Our target was a ThiS family protein from Halobellus limi, possibly a single domain of it. The site spanned a face of beta strands, the neighbouring loops and a short helical stretch, and it carried several basic side chains.

The target sequence was: MDVTVYGPLRSATGGKRVSVDFEGGTVRDAVDAVVAAYPRAEGHLFGDDGRLASSVRLAVDGTAAEPDDPCPADASLSIHPAMRGG

The starting binder was an antibody Fv: VH: EVQLVESGGGLVQPGRSLTLSCGASGFTFSDSLMHWVRQAPGKGLEWVSGIVDKLGMIGYADSVKGRFIISRDNAKNSLYLHMRSLTAEDTALYYCAKGRYDGTRPDSTIDYWGQGTLVTVSS VL: QSVLTQPPSVSAAPGQKVAISCSGSTSIFEYYDVSWYQQFPGTAPKLLLYDDNKRPSGIPDRFSGSKSGTSATLGITGLQTGDEAVYFCSTEYNTIVYRLFGGGTKLTVL

All structures and changes in binding here were computed from models, and none was measured. H: and L: mark the antibody's heavy and light chains, target residues have no prefix, and numbering runs sequentially along each chain.

At the start, CDR-L1 lay against the stretch from G7 to S11, CDR-H2 met R57, A64 and H80, CDR-H3 faced R17, and CDR-L3 touched Y6 and H80. A script chose mutations and applied them to the best design so far, which I will call the reference.

Design 1 was H:G56T/L:Y32F. The glycine had grazed R57, and the tyrosine had rested on G7. Predicted affinity was much lower. No reliable pose emerged, so there were no new contacts to explain why.

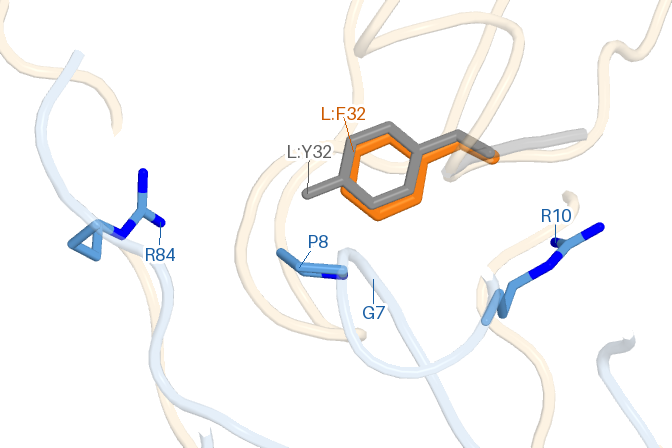
L:Y32F is shown with the old side chain in gray, the new one in orange, and target residues G7, P8, R10 and R84 in blue. The close-ups each come from a single predicted structure, whose polar contacts are dashed; the text counts only contacts that most of the models share.

Design 2 carried H:M57Y/L:Y93T/L:T95M. The heavy-chain methionine had leaned on R57 and H80, while neither light-chain residue had a lasting contact. The set was predicted to be strongly deleterious, and the antibody could not be placed with confidence. A rigid ring may have fitted poorly where a flexible chain had been.

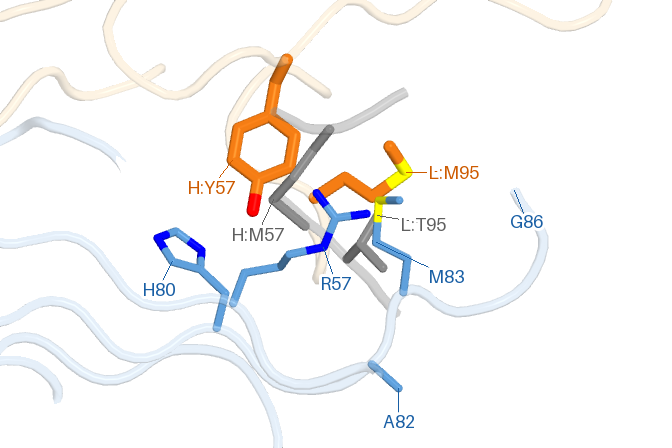
H:M57Y and L:T95M appear with R57, H80 and M83.

In design 3, H:M57L/L:E30N/L:N94D, the same methionine changed along with a glutamate hydrogen-bonded to S11 and an asparagine that brushed M83 and R84. Predicted affinity was far lower. With the pose uncertain, no single mutation could be blamed.

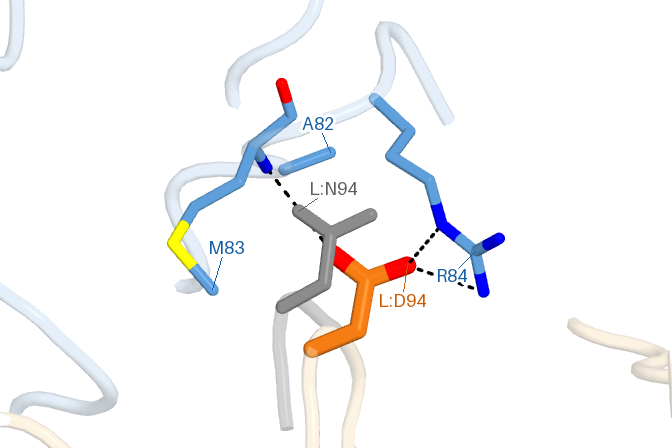
L:N94D is drawn beside A82, M83 and R84.

Design 4 was H:D102S/L:Y31F/L:I96P. The aspartate had formed a salt bridge with R17. The tyrosine had covered G7, P8 and S11 and made a backbone hydrogen bond with R10, and the isoleucine had sat against Y6 and H80. This was predicted to be highly deleterious. No dependable pose came out, though removing a charge and constraining a loop with proline were both plausible costs.

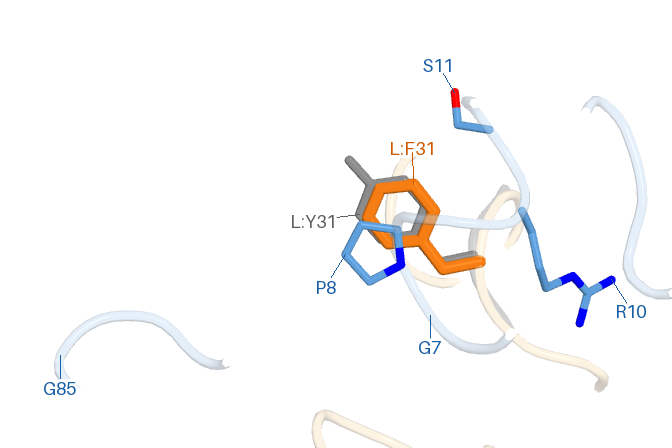
L:Y31F is shown with G7, P8, R10 and S11.

Design 5, L:D33R/L:Y93P, replaced an aspartate paired with R10 and K16, and a tyrosine with no regular partner. Predicted affinity fell sharply, and the binding mode was unresolved. An arginine facing those basic residues would probably be repelled, although the proline may also have mattered.

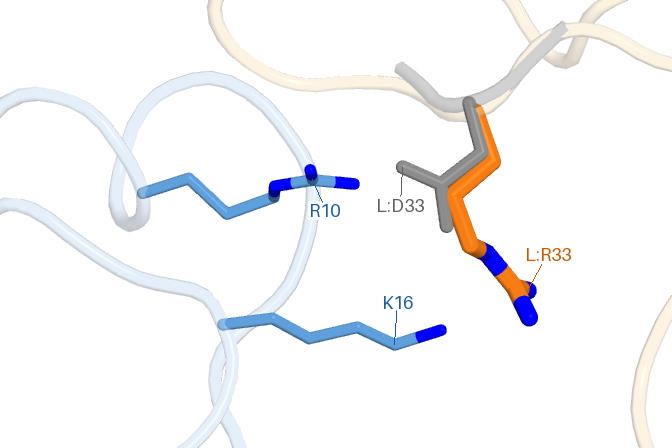
L:D33R, laid onto the earlier design's pose, appears with R10 and K16.

Design 6 combined H:P106F/L:E30D/L:Y32R. The proline had made no consistent contact, the glutamate had bonded to S11, and the tyrosine had touched G7. Predicted affinity was much lower, with no trustworthy pose. Added positive charge near R10 was one possible cause.

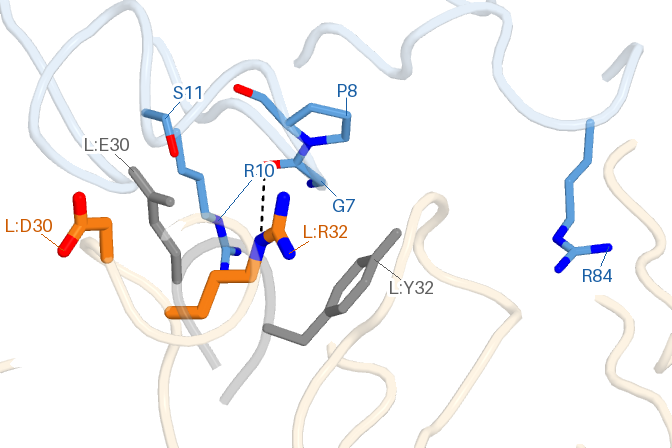
L:Y32R and L:E30D are drawn with G7, P8, R10 and S11.

Design 7, H:M57F/L:Y31V/L:Y93E, changed the methionine on R57 and H80, the tyrosine over G7, P8 and S11, and the unengaged CDR-L3 tyrosine. Together these were predicted to be very deleterious. The modelled complex was too uncertain to supply a reason.

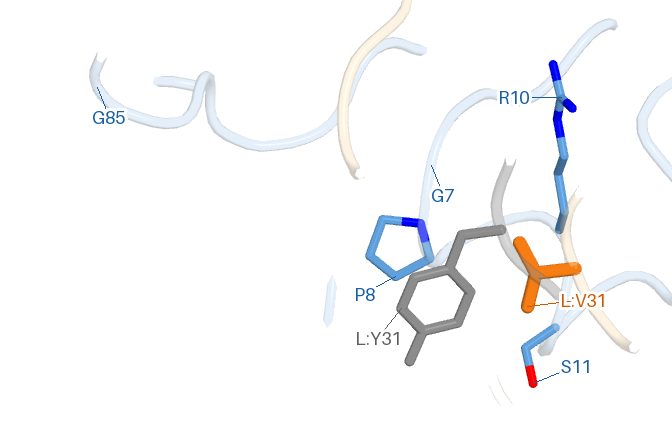
L:Y31V appears beside G7, P8, R10 and S11.

Design 8 was L:E30Q/L:Y31D, at the glutamate bonded to S11 and the adjacent tyrosine over G7, P8 and S11. Predicted affinity was higher, and this became the reference. L:Q30 only skimmed R10 and S11, but L:D31 now hydrogen-bonded to S11 while keeping the packing on G7 and P8 and the backbone bond with R10. The pair moved a negative charge along by one position, perhaps to a better spot beside this polar, basic patch.

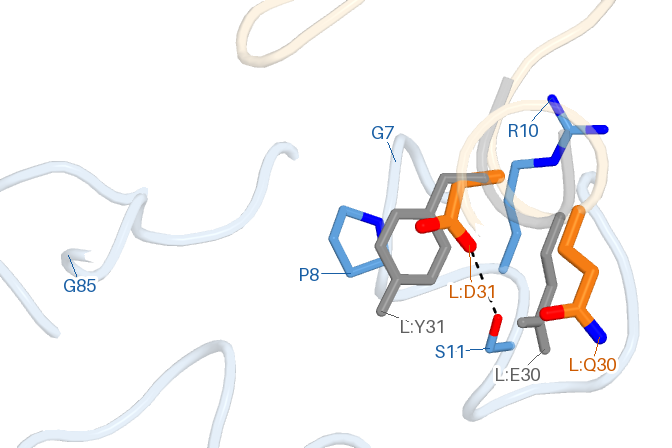
L:Y31D and L:E30Q are shown with G7, P8, R10 and S11.

Design 9 introduced H:K54V/H:R105D/L:D51E. The lysine had shared a backbone hydrogen bond with A64, the arginine had lain on T4 near the similarly charged R17, and the aspartate had just reached K16. The combination was predicted to be beneficial and was carried forward. H:D105 hydrogen-bonded to S78, and L:E51, in CDR-L2, formed a salt bridge with R17. H:V54 lost the A64 bond, but H:L55 gained a backbone bond with R57. Better charge matching and glutamate's longer reach probably helped, even though L:K54 now sat near R17.

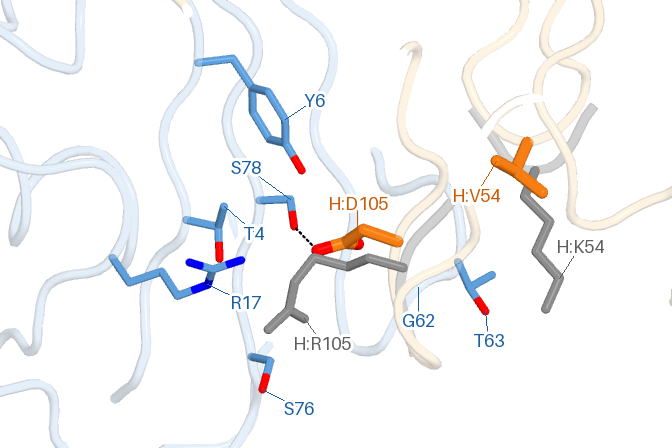
H:R105D and H:K54V appear with T4, R17, G62, T63 and S78.

Design 10 was H:L55I/H:T104I/L:N94D. The leucine had touched H80 besides bonding to R57, the threonine had rested on D61, and the asparagine had brushed M83 and R84. Predicted affinity rose, making this the new reference. H:I55 kept those contacts and added packing against R57, H:I104 reached S76 as well as D61, and H:D107 gained a salt bridge with K16. L:D94 stayed peripheral. Closer packing by the isoleucines was a likely explanation, though neither was tested alone.

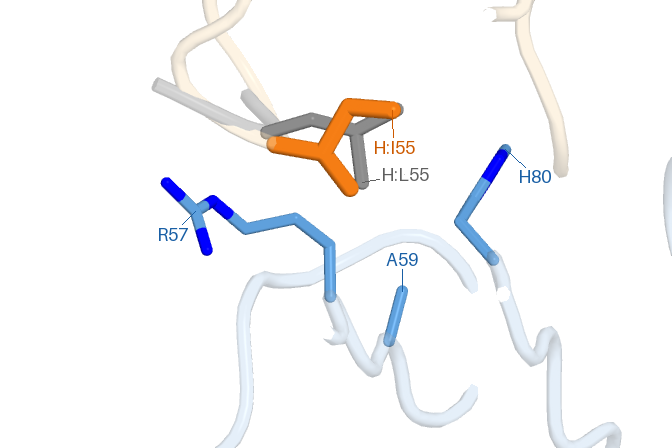
H:L55I is drawn with R57, A59 and H80.

Design 11, H:I55F/H:P106G/L:D33G, altered the isoleucine on R57 and H80, a proline glancing off Y6, and the aspartate between R10 and K16. Predicted affinity was far lower, and no convincing pose was found. Glycine could not have kept the salt bridges, and phenylalanine may have been too bulky.

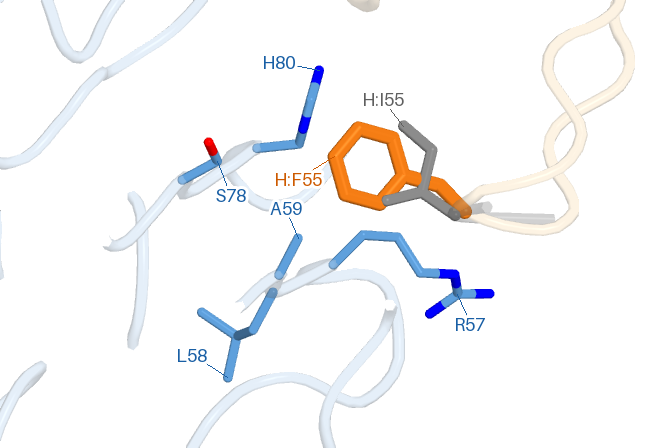
H:I55F is shown among R57, A59, S78 and H80.

Design 12 carried L:D31W/L:E51D/L:I96R. The old residues had engaged the G7 to S11 stretch, R17, and Y6 with H80, respectively. The set was predicted to be strongly deleterious. Tryptophan and arginine preserved their positions' contacts, and the arginine added a hydrogen bond to H80. However, L:D51 lost R17, which paired with H:D102 instead, and both H:I104 and H:D107 lost their partners. The shorter acid and a disturbed CDR-H3 may have been responsible.

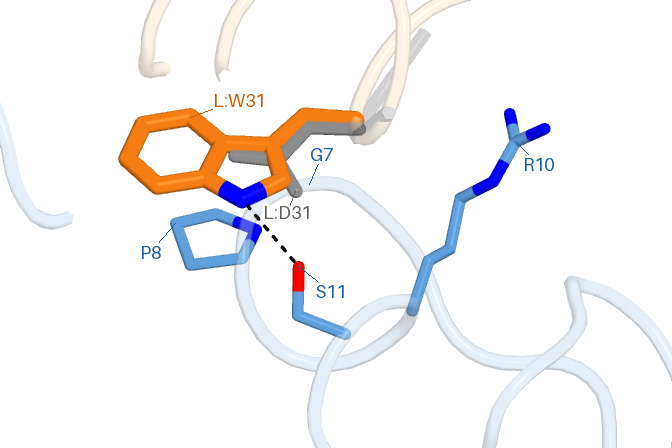
L:D31W appears with G7, P8, R10 and S11.

In design 13, H:V54A/H:P106W, the valine had been resting on T63 and the proline grazing Y6. Predicted affinity dropped steeply. The alanine scarcely reached A64, and although the tryptophan packed against A59, H:I104 left D61 and S76, and H:D107 left K16. The large ring may have made room for itself at its neighbours' expense.

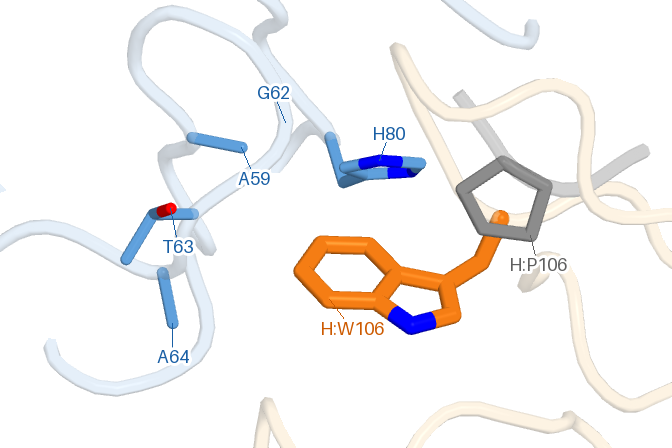
H:P106W is drawn with A59, T63, A64 and H80.

Design 14 was H:D105N/H:D107I/L:D31G, at aspartates that had bonded to S78, K16 and S11, respectively. Predicted affinity was much lower. H:N105 kept its hydrogen bond, but H:I107 hardly met K16, and L:G31 only skimmed G7 and R10. A new salt bridge between L:E92 and R10 apparently could not make up for the lost charge and packing.

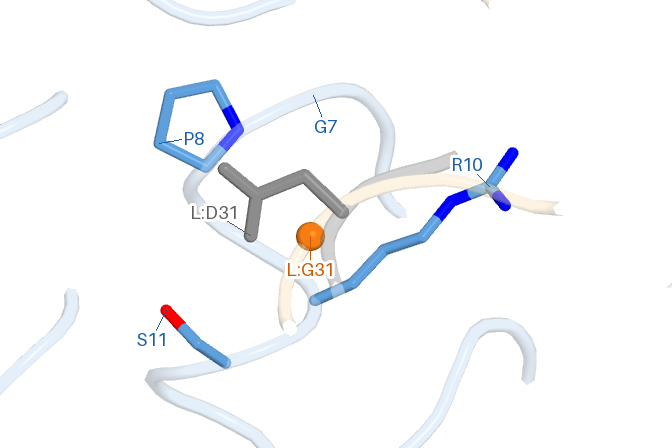
L:D31G is shown beside G7, P8, R10 and S11.

Design 15, H:I104T/H:D105R/L:D31Y, restored starting residues at positions that had contacted D61 and S76, S78, and the G7 to S11 stretch. It was predicted to be highly deleterious. H:T104 merely brushed G62, L:Y31 packed without hydrogen bonds, and CDR-H2 lost packing on T63 and R57. H:R105 did bond to T4 and S78, which suggested that such bonds could not offset looser packing and a more positive surface.

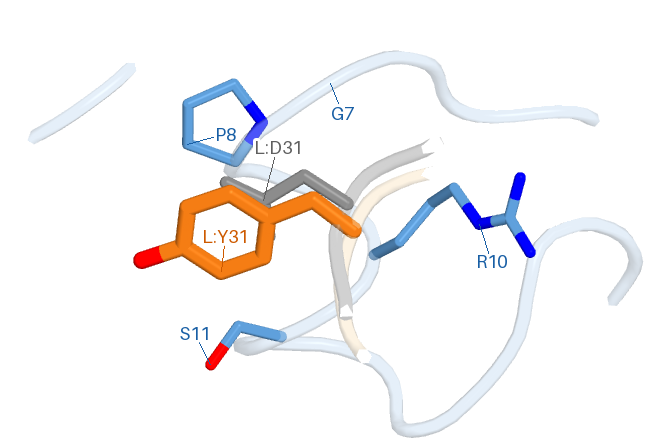
L:D31Y appears alongside G7, P8, R10 and S11.

Design 16 combined H:I55L/L:D31S/L:Y32Q. The isoleucine had lain against R57 and H80, the aspartate along G7 to S11, and the tyrosine on G7. Predicted affinity was far lower. The pose shifted, and although L:S31 and L:Q32 hydrogen-bonded to S11 and R10, neither covered G7. H:L55 stopped packing on R57, and L:D33 lost its bridge to R10. The replaced side chains may together have held the antibody in register.

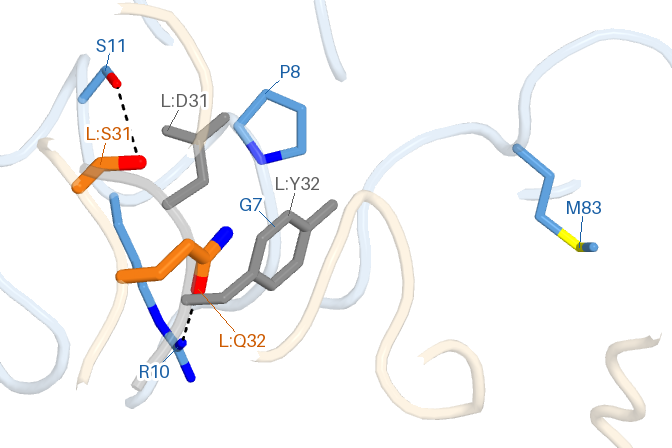
L:D31S and L:Y32Q are drawn with G7, P8, R10 and S11.

Design 17 was H:M57V/L:D33Y/L:I96V. The methionine had leaned on R57, the aspartate had paired with R10 and K16, and the isoleucine had touched Y6 and H80. These mutations were predicted to be very deleterious. The tyrosine replaced salt bridges with packing, H:V57 barely reached R57, and L:V96 lost Y6. Lost charge and shorter side chains probably outweighed new bridges from H:D102 to K16 and R17.

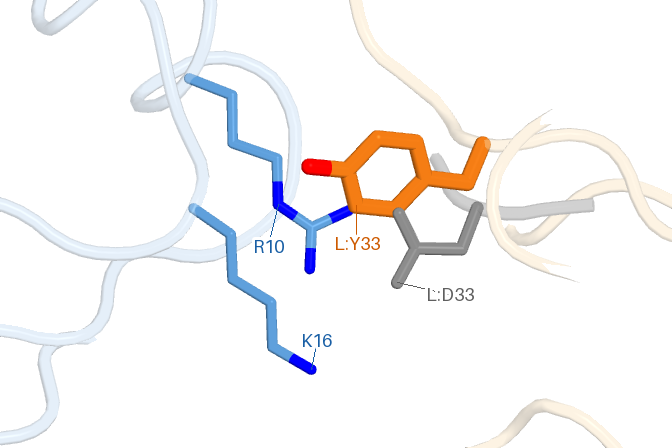
L:D33Y is shown with R10 and K16.

Design 18, H:I104M/L:D31T/L:Y32R, changed the isoleucine on D61 and S76, the aspartate along G7 to S11, and the tyrosine on G7. Predicted affinity was much lower. The methionine kept only D61, and the threonine touched R10 without hydrogen bonding. The arginine still covered G7, but losing an acid and adding a base near R10 was probably unfavorable.

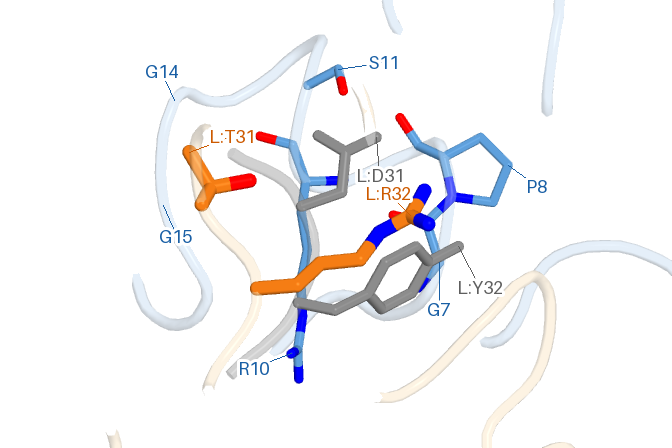
L:D31T and L:Y32R appear with G7, P8, R10 and S11, with the old binder laid onto the new pose.

The best overall was therefore design 10, which carried H:K54V/H:L55I/H:T104I/H:R105D and L:E30Q/L:Y31D/L:D51E/L:N94D. Its interface was modelled with confidence, and its predicted affinity was far higher than that of the starting antibody.

Its sequence was: VH: EVQLVESGGGLVQPGRSLTLSCGASGFTFSDSLMHWVRQAPGKGLEWVSGIVDVIGMIGYADSVKGRFIISRDNAKNSLYLHMRSLTAEDTALYYCAKGRYDGIDPDSTIDYWGQGTLVTVSS VL: QSVLTQPPSVSAAPGQKVAISCSGSTSIFQDYDVSWYQQFPGTAPKLLLYEDNKRPSGIPDRFSGSKSGTSATLGITGLQTGDEAVYFCSTEYDTIVYRLFGGGTKLTVL

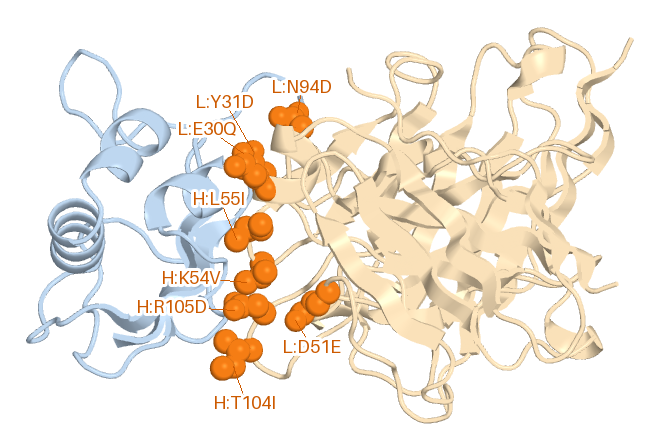
The whole final complex is shown with the target in pale blue, the binder in pale orange, and side chains that differ from the start as orange spheres.

So what did this target want? Mutations always came in groups, so each single-position lesson was an inference. The predictions favored acids facing the basic patch: L:D33 at R10 and K16, H:D107 at K16, and the longer L:E51 at R17. They also favored aspartates near serines, with L:D31 bonding to S11 and H:D105 to S78.

Around those polar contacts, the predictions favored medium-sized hydrophobic side chains: H:V54 on T63, H:I55 on R57 and H80, H:M57 on R57, H:I104 on D61 and S76, and L:I96 on Y6 and H80. They also favored keeping the ring of L:Y32 over G7. They argued against adding positive charge to CDR-L1, giving up the aspartates at L:31 and L:33, shortening the packing residues, or placing large rings at H:55, H:57 or H:106.